# Side-chain replacements in a minibinder against RecX

The target is the regulatory protein RecX from Sphingobacteriales bacterium UPWRP_1.

Target sequence: MNFQQKRLYLKIQSYCARAERCEQEVTEKLSLWGAQPADISGFVELLYADGFIDHGRYARLFTSDKFRLQKWGKLKIAHHLKAKGIAKTHIEAALLTEIDADAYEQTVHELAQKKLAALAETMATPQKKQKLLQYLLQKGYEPAMAQKELTRLLR

Starting binder sequence: GDDDDDDLDEDELEEARERLRYIAAMAALAIEERKNAKEREPYERPNARKARESRYEFVQEEKQELLRELRASGGGSAATKKLIAEVEAIPV

Predicted structure:
């Protein structure tokens, strides 16, 4: 690498140091900085070789953060990881390792209880069911799990 | 005898001075980062450690490259000898 390429590589390393990054994010950042496509390909190879990028690690950290902090369901997590170019095998492994099954069930139940309590008391039961279902599906919880909460909380 | 090896022109000397200033500034930052990392090492993210180490290695490499270039010019002029001494003094 020439001097200017070395400086740019140090810059992208710092970008990866500030937060976990996937290949798509690194590629987009390098393009915004004006790097040529051939140089971007070479930098990405070096970033993988040097361990700055790791899609398995990315998937695990993304999954843990989104579930624990934002209470996303598995479908929403998987959808966003797929959009970032993360391979299905990494996504499936991350969902299995980072989300405890009992914690998952407890979280969806708590979200459903809070949402239901926030709906107007005078709202008809069919409207409450529709609002609750829409909310849980938008959070990324599986339809069968969401339906279970509707049945459990609204007769 | 071979004093004609001192062939850096004024543009080449000024480019070397610019490189010296850059390397010295980067060295000061990299050295400070290493000092601070000693206190924070158990908490430093792996990518942050790798990036810090890369910056330090880059500075070391650029110092040695500039020395090789200055010494290859023969190193005979007072200006070139002064640059060599200044580059050598960078504490990386």
């Amino acid at each position: 690498m020439n001097f200017q390429q070395k400086r740019l590589y140090l810059k992208i390393q710092s970008y990866c140091a500030r937060a976990e990054r996937c290949e798509q994010e690194v590629t987009e950042k390098l393009s915004l900085w004006g790097a040529q496509p051939a140089d971007i390909s070479g930098f990405v190879e070096l970033l993988y070789a040097d361990g700055f990028i790791d899609h398995g690690r990315y998937a695990r950290l993304f999954t843990s953060d989104k579930f624990r902090l934002q209470k996303w369901g598995k479908l929403k997590i998987a959808h966003h990881l797929k959009a970032k170019g993360i391979a299905k095998t990494h996504i499936e492994a991350a969902l299995l390792t980072e989300i405890d099954a009992d914690a998952y069930e407890q979280t969806v139940h708590e979200l459903a209880q809070k949402k239901l309590a926030a709906l107007a008391e005078t709202m008809a039961t069919p409207q409450k069911k529709q609002k609750l279902l829409q909310y849980l599906l938008q959070k990324g919880y599986e339809p069968a799990m969401a339906q279970k909460e509707l049945t459990r909380l609204l007769r | 005898g071979d004093d004609d090896d001192d062939d850096l022109d004024e543009d080449e000397l000024e480019e070397a001075r610019e490189r010296l200033r850059y390397i010295a500034a980067m060295a000061a930052l990299a050295i400070e980062e290493r000092k601070n990392a000693k206190e924070r090492e158990p908490y430093e993210r792996p990518n942050a450690r790798k990036a810090r180490e890369s910056r330090y290695e880059f500075v070391q490499e650029e110092k040695q490259e500039l020395l090789r270039e200055l010494r290859a010019s023969g190193g005979g002029s007072a200006a070139t000898k002064k640059l060599i001494a200044e580059v050598e003094a960078i504490p990386v």

Nothing here is measured in a laboratory: all structures and effects on binding are computed predictions.

## 1. Glutamate in place of Ala51

Here's my read on glutamate in place of the binder's Ala51: probably a large loss in predicted affinity. In the starting design, our baseline, this alanine on helix 3 nestles against the target's Gln13 and Phe52. The mutant cannot be placed reliably on RecX, which suggests that a spot suited to a methyl group cannot take a longer, charged side chain. Alanine stays.

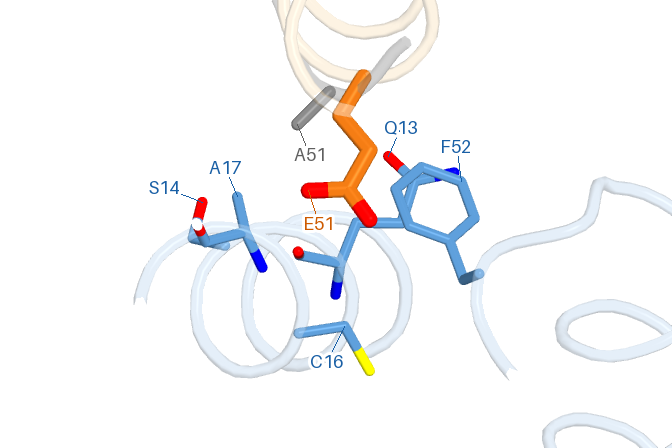
Glutamate (orange) in place of Ala51 (gray), laid onto the baseline pose, with target residues including Gln13, Ala17 and Phe52 in blue. Dashes in these pictures mark polar contacts in a single prediction; the discussion ignores those that don't recur across predictions.

## 2. Valine in place of Ala48, glutamate in place of Lys50

Binding by the mutant with valine in place of Ala48 and glutamate in place of Lys50 is predicted to trail the baseline by far. Both sit on helix 3. Ala48 only grazes the target's Ala17, while Lys50 hydrogen-bonds to the backbone of target Asp50 and Gly51 and leans on Phe52.

No dependable pose emerges. Glutamate cannot donate hydrogen bonds as lysine does, making it a plausible cause, but valine may share the blame. Neither is kept.

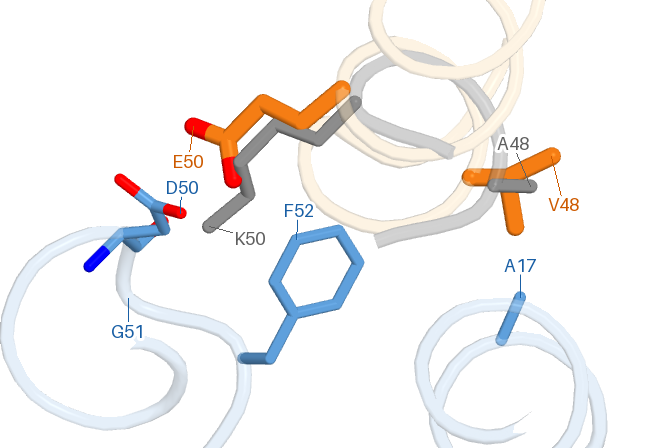
Valine in place of Ala48 and glutamate in place of Lys50, laid onto the baseline pose, with target Ala17, Asp50, Gly51 and Phe52.

## 3. Leucine in place of Lys50

With leucine in place of Lys50 on the binder, predicted affinity decreases relative to the baseline, and the pose becomes uncertain. Leucine would remove the lysine's possible repulsion with the target's nearby Arg57 and could still offer a greasy surface to target Phe52. The lost hydrogen bonds to the target backbone seem to matter more. Lysine stays.

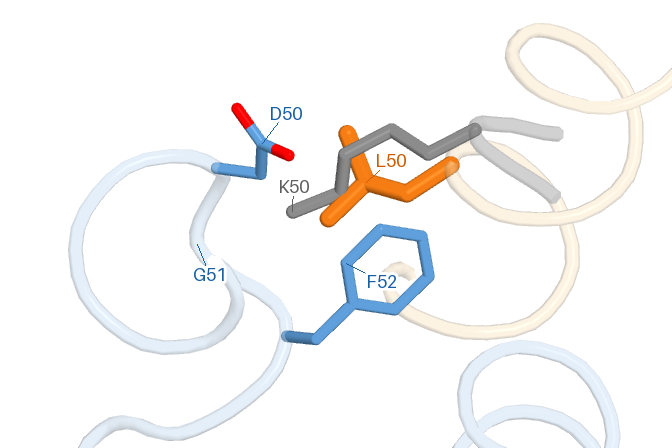
Leucine in place of Lys50, with target Asp50, Gly51 and Phe52.

## 4. Glutamine in place of Ser54

My read on glutamine in place of the binder's Ser54 is a probable loss in predicted affinity. The serine, on helix 3, hydrogen-bonds to the target's Gln13. Glutamine can form such bonds too, yet the mutant finds no convincing position on RecX, so the extra length may be the trouble. The baseline keeps serine.

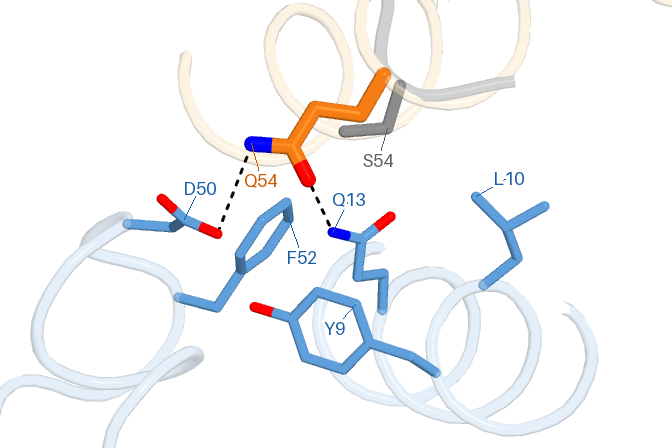
Glutamine in place of Ser54, with target residues including Leu10, Gln13 and Phe52.

## 5. Tryptophan in place of Arg45, methionine in place of Phe58

Modelled binding by the mutant with tryptophan in place of Arg45 and methionine in place of Phe58 trails that of the baseline. Arg45, in a binder loop, hydrogen-bonds to the backbone of target Ala17, whereas tryptophan finds no lasting partner. On helix 3, Phe58 lies against the target's Phe3, Lys6 and Leu10, and methionine holds on to Lys6 and Leu10 only.

Elsewhere, binder Arg55 comes to rest on target Leu10, and binder Tyr22 loses its hydrogen bond to target Arg7. Each replacement gives up a contact, so either could explain the drop. Both are discarded.

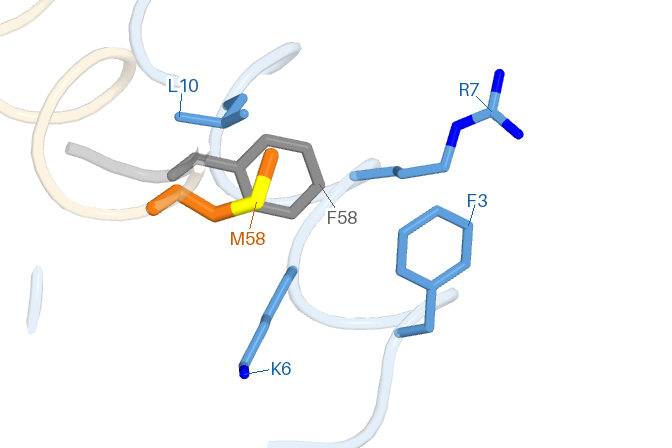
Methionine in place of Phe58, with target Phe3, Lys6, Arg7 and Leu10.

## 6. Aspartate in place of Phe58

Put aspartate in place of Phe58 on the binder, and predicted affinity falls far below the baseline, with no trustworthy pose. An acid might look like a match for the target's Lys6 and Arg7. However, the ring covers a largely nonpolar surface made by target Phe3, Leu10 and presumably the hydrocarbon stem of Lys6. A short, charged group is probably costly to bury there. Phenylalanine stays.

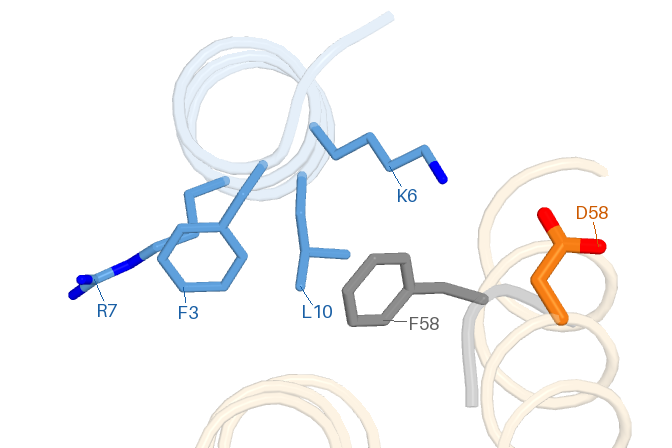
Aspartate in place of Phe58, with target Phe3, Lys6, Arg7 and Leu10.

## 7. Isoleucine in place of Arg55

Here's my read on isoleucine in place of the binder's Arg55: probably a steep loss in computed affinity. Arginine reaches from helix 3 to hydrogen-bond with the target's Ser14. Isoleucine has neither the reach nor a polar tip, a likely explanation, although the mutant's pose is too uncertain to confirm it. Arginine is retained.

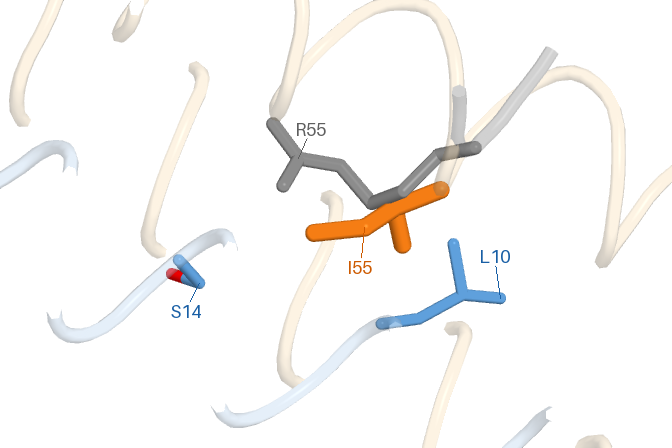
Isoleucine in place of Arg55, with target Leu10 and Ser14.

## 8. Glutamate in place of Asn47

Binding by the mutant with glutamate in place of Asn47 is expected to lag far behind the baseline. The asparagine, on helix 3, touches the target's Phe52 and hydrogen-bonds to its backbone. With glutamate the binder no longer docks convincingly, perhaps because a negative charge is poorly accommodated against that ring and backbone. The replacement is dropped.

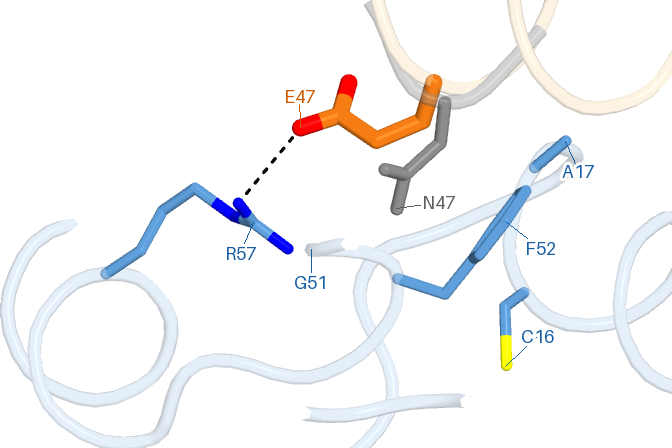
Glutamate in place of Asn47, with target residues including Ala17, Phe52 and Arg57.

## 9. Leucine in place of Asn47

With leucine in place of Asn47 on the binder, predicted affinity roughly matches the baseline. Leucine gives up the backbone hydrogen bond but fits against the target's Ala17 and Phe52. Nearby, binder Lys50 loses its bond to target Gly51 and gains packing against target Asp50.

Nonpolar contact can apparently stand in for the hydrogen bond, which supports charge as glutamate's problem at this position. With no clear gain, asparagine stays.

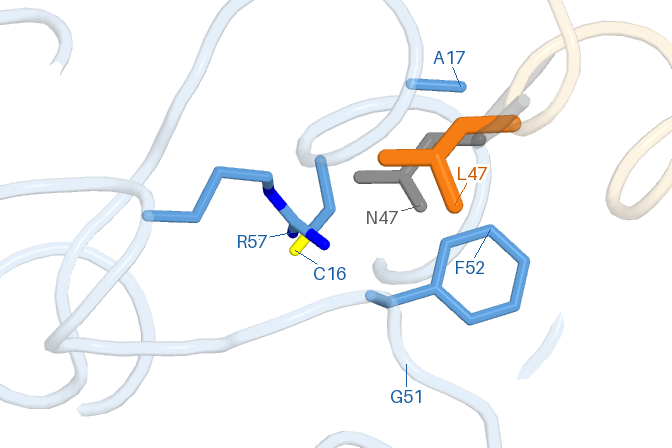
Leucine in place of Asn47, with target residues including Ala17, Gly51 and Phe52.

## 10. Alanine in place of Tyr22, methionine in place of Ala48

I read alanine in place of the binder's Tyr22, together with methionine in place of Ala48, as a probable loss in predicted affinity. Tyr22, on helix 2, rests against the target's Phe3 and Arg7 and hydrogen-bonds to the latter. Alanine may leave that surface uncovered, or methionine may crowd target Ala17. The mutant has no reliable pose and the effects cannot be separated. Neither is carried forward.

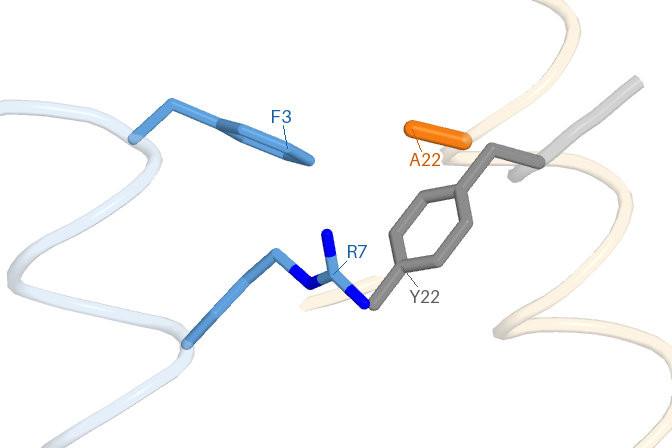
Alanine in place of Tyr22, with target Phe3 and Arg7.

## 11. Lysine in place of Arg19, valine in place of Tyr22

Binding by the mutant with lysine in place of Arg19 and valine in place of Tyr22 is predicted to surpass that of the baseline. Both lie on helix 2. Valine keeps the packing against target Phe3 and Arg7 without tyrosine's hydrogen bond, and position 19 shows no persistent contact on either side of this comparison. Binder Arg55 now also touches target Leu10, and binder Phe58 reaches target Arg7.

A compact hydrophobic residue may let its neighbors settle against the target, though neither replacement can claim the gain alone. Both enter the baseline.

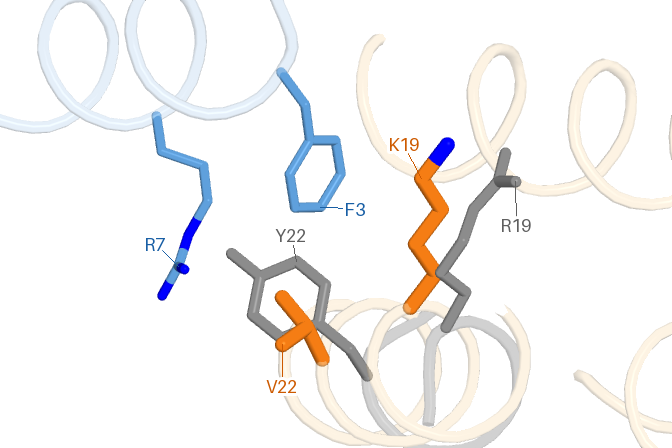
Lysine in place of Arg19 and valine in place of Tyr22, with target Phe3 and Arg7.

## 12. Alanine in place of Gln64

With alanine in place of Gln64 on the binder, predicted affinity increases relative to the new baseline. Neither side chain at this helix 3 position stays in touch with RecX, so contacts do not explain the gain. Alanine favors helices and might steady this one, but that is conjecture. The replacement is kept.

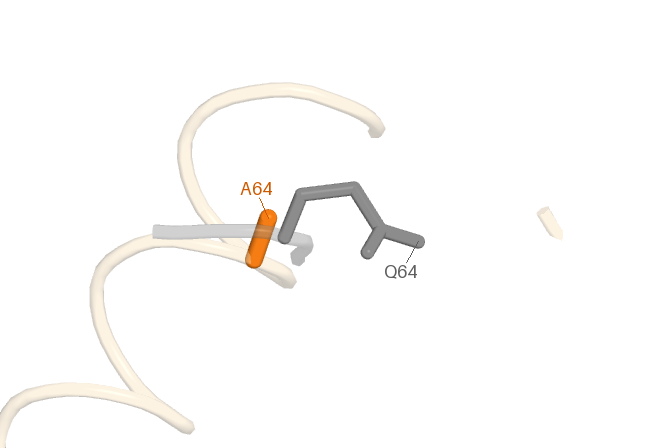
Alanine in place of Gln64, with no target residue near enough to draw.

## 13. Alanine in place of Glu86

Here's my read on alanine in place of the binder's Glu86: probably a gain in predicted affinity. This helix 4 position makes no regular contact with RecX before or after. Elsewhere, packing is lost between binder Asn47, Arg55 and Phe58 and target Ala17, Leu10 and Arg7, respectively, and binder Lys50 again sits near the like charge of target Arg57. None of these shifts accounts for an improvement. The alanine joins the baseline.

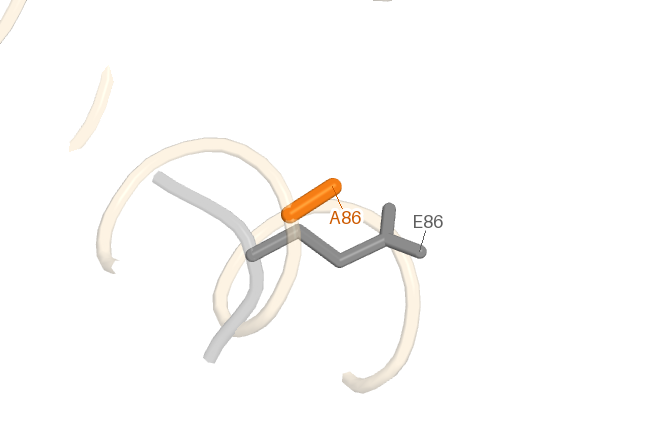
Alanine in place of Glu86, with no target residue close enough to show.

## 14. Alanine in place of Lys50, histidine in place of Phe58

Computed binding by the mutant with alanine in place of Lys50 and histidine in place of Phe58 trails the baseline by a wide margin. The binder adopts a different pose, in which neither new residue holds on to RecX. Gone are the lysine's contacts with target Asp50, Gly51 and Phe52, and the phenylalanine's with target Phe3, Lys6 and Leu10. Disturbing both anchors plausibly dislodges helix 3, though their shares are unknown. The baseline stands.

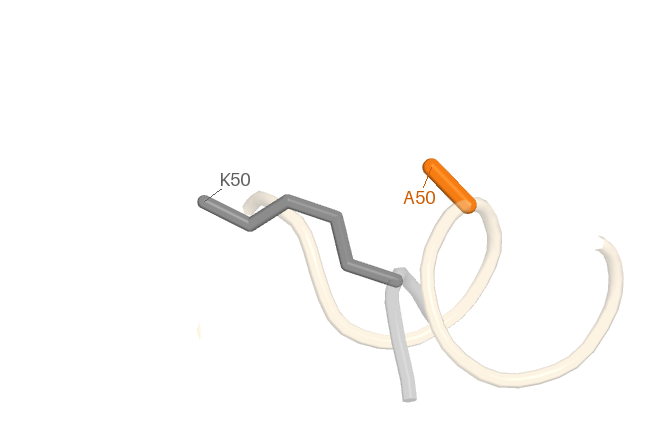
Alanine in place of Lys50, with the baseline binder laid onto the new pose and no target residue near enough to draw.

## 15. Threonine in place of Ser54

Put threonine in place of Ser54 on the binder, and predicted affinity drops relative to the baseline. Threonine presses against the target's Leu10 and Gln13, but serine's hydrogen bond to Gln13 disappears. The added methyl may turn the hydroxyl away. As with glutamine, this site appears to have little room to spare, and serine stays.

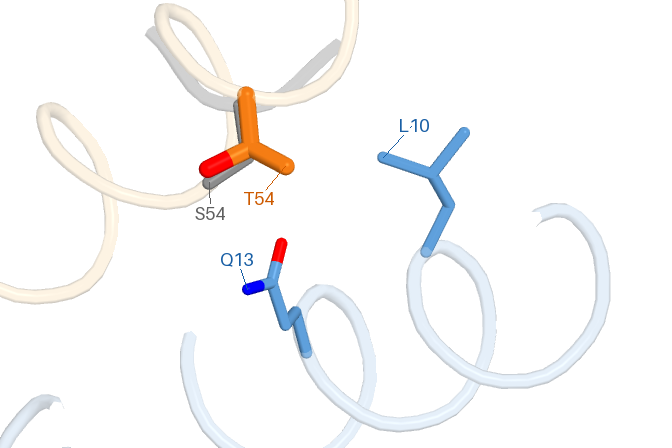
Threonine in place of Ser54, with target Leu10 and Gln13.

## 16. Lysine in place of Ala89

My read on lysine in place of the binder's Ala89 is probably no real difference in predicted affinity. Neither residue engages the target from this spot on helix 4, so the added charge presumably sits in solvent. The baseline keeps alanine.

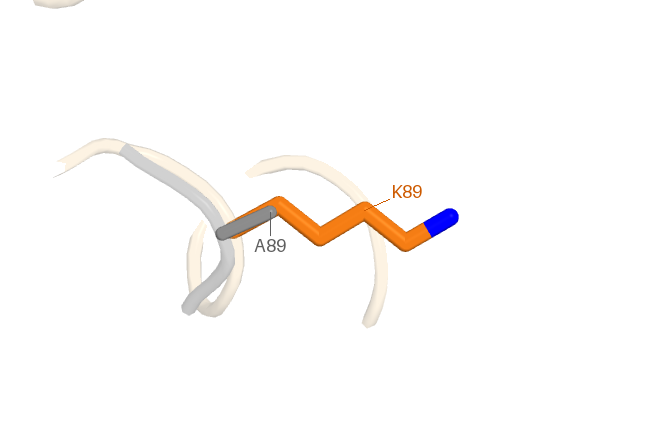
Lysine in place of Ala89, with no target residue within drawing range.

## 17. Glutamate in place of Asp6

Predicted binding by the mutant with glutamate in place of Asp6 resembles that of the baseline. This helix 1 replacement preserves the charge, and neither side chain has a lasting partner on RecX, so there is little reason for a change. Aspartate stays.

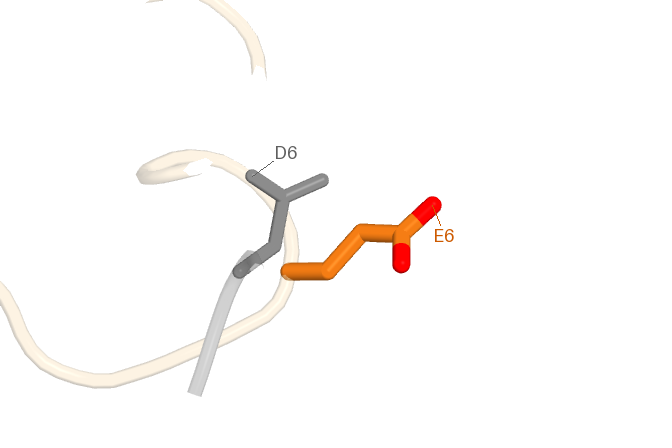
Glutamate in place of Asp6, with no target residue close enough to show.

## 18. Threonine in place of Phe58

With threonine in place of Phe58 on the binder, predicted affinity decreases sharply relative to the baseline. Threonine still touches the target's Lys6 and Leu10 but no longer reaches Phe3. Binder Ile23 also loses target Phe3, and the salt bridge between binder Glu18 and target Arg7 breaks.

New packing by binder Met26 against target Phe3 and Arg7, and by binder Asn47 against target Ala17, does not compensate. The large ring seems to support the contacts around it, and it is retained.

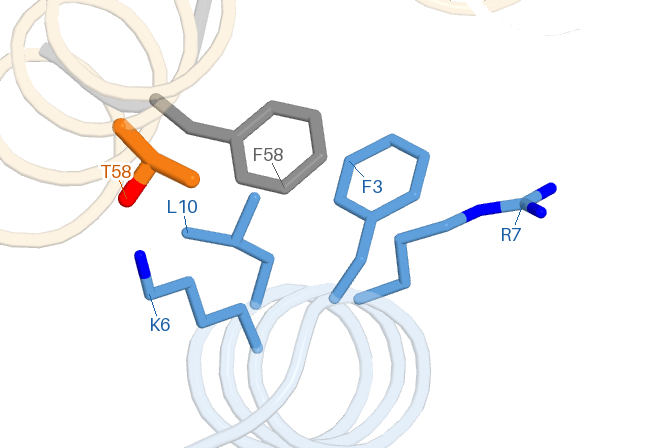
Threonine in place of Phe58, with target Phe3, Lys6, Arg7 and Leu10.

## The resulting design

The best design is mutant 13, which is predicted to bind far better than the start. It carries lysine in place of Arg19, valine in place of Tyr22, and alanine in place of both Gln64 and Glu86.

Final binder sequence: GDDDDDDLDEDELEEAREKLRVIAAMAALAIEERKNAKEREPYERPNARKARESRYEFVQEEKAELLRELRASGGGSAATKKLIAAVEAIPV

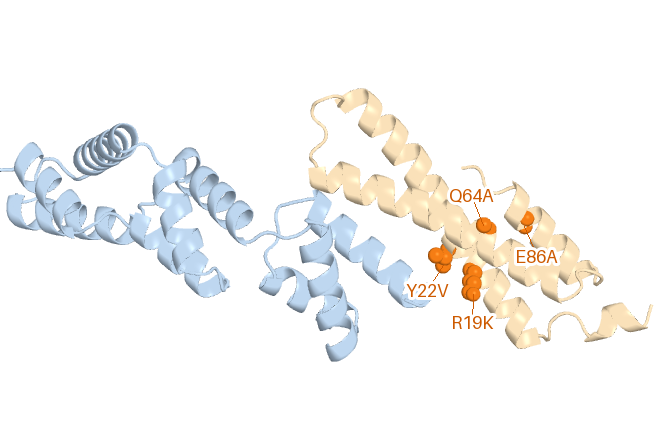
The whole final complex, with the target pale blue, the binder pale orange and side chains that differ from the start as orange spheres.

## What RecX wants from a binder

The predictions favor an interface carried mainly by binder helix 3. Position 58 does best with a large, nonpolar ring over target Phe3, Lys6 and Leu10. Position 50 favors lysine, bonding to the backbone of target Asp50 and Gly51, and position 55 favors arginine, reaching target Ser14. Small residues suit the area around target Gln13: alanine at binder position 51 and serine at 54. Position 47 accepts either asparagine or leucine against target Phe52.

Helix 2 adds cover for target Phe3 through Lys19, Val22 and Ile23 in the final model, and position 22 appears to need packing more than a hydrogen bond. Binder Glu18 and Glu62 form salt bridges with target Arg7 and Lys6, respectively, and binder Arg45 bonds to the backbone of target Ala17 and Arg18, although none of these is replaced on its own. Away from the interface, alanine is favored at binder positions 64 and 86, for reasons the contacts do not reveal.

The predictions argue against acids at binder positions 47, 51 and 58, against shrinking Phe58 to a small polar residue, against enlarging Ser54, and against trading the long, polar-tipped Lys50 or Arg55 for a purely hydrophobic side chain.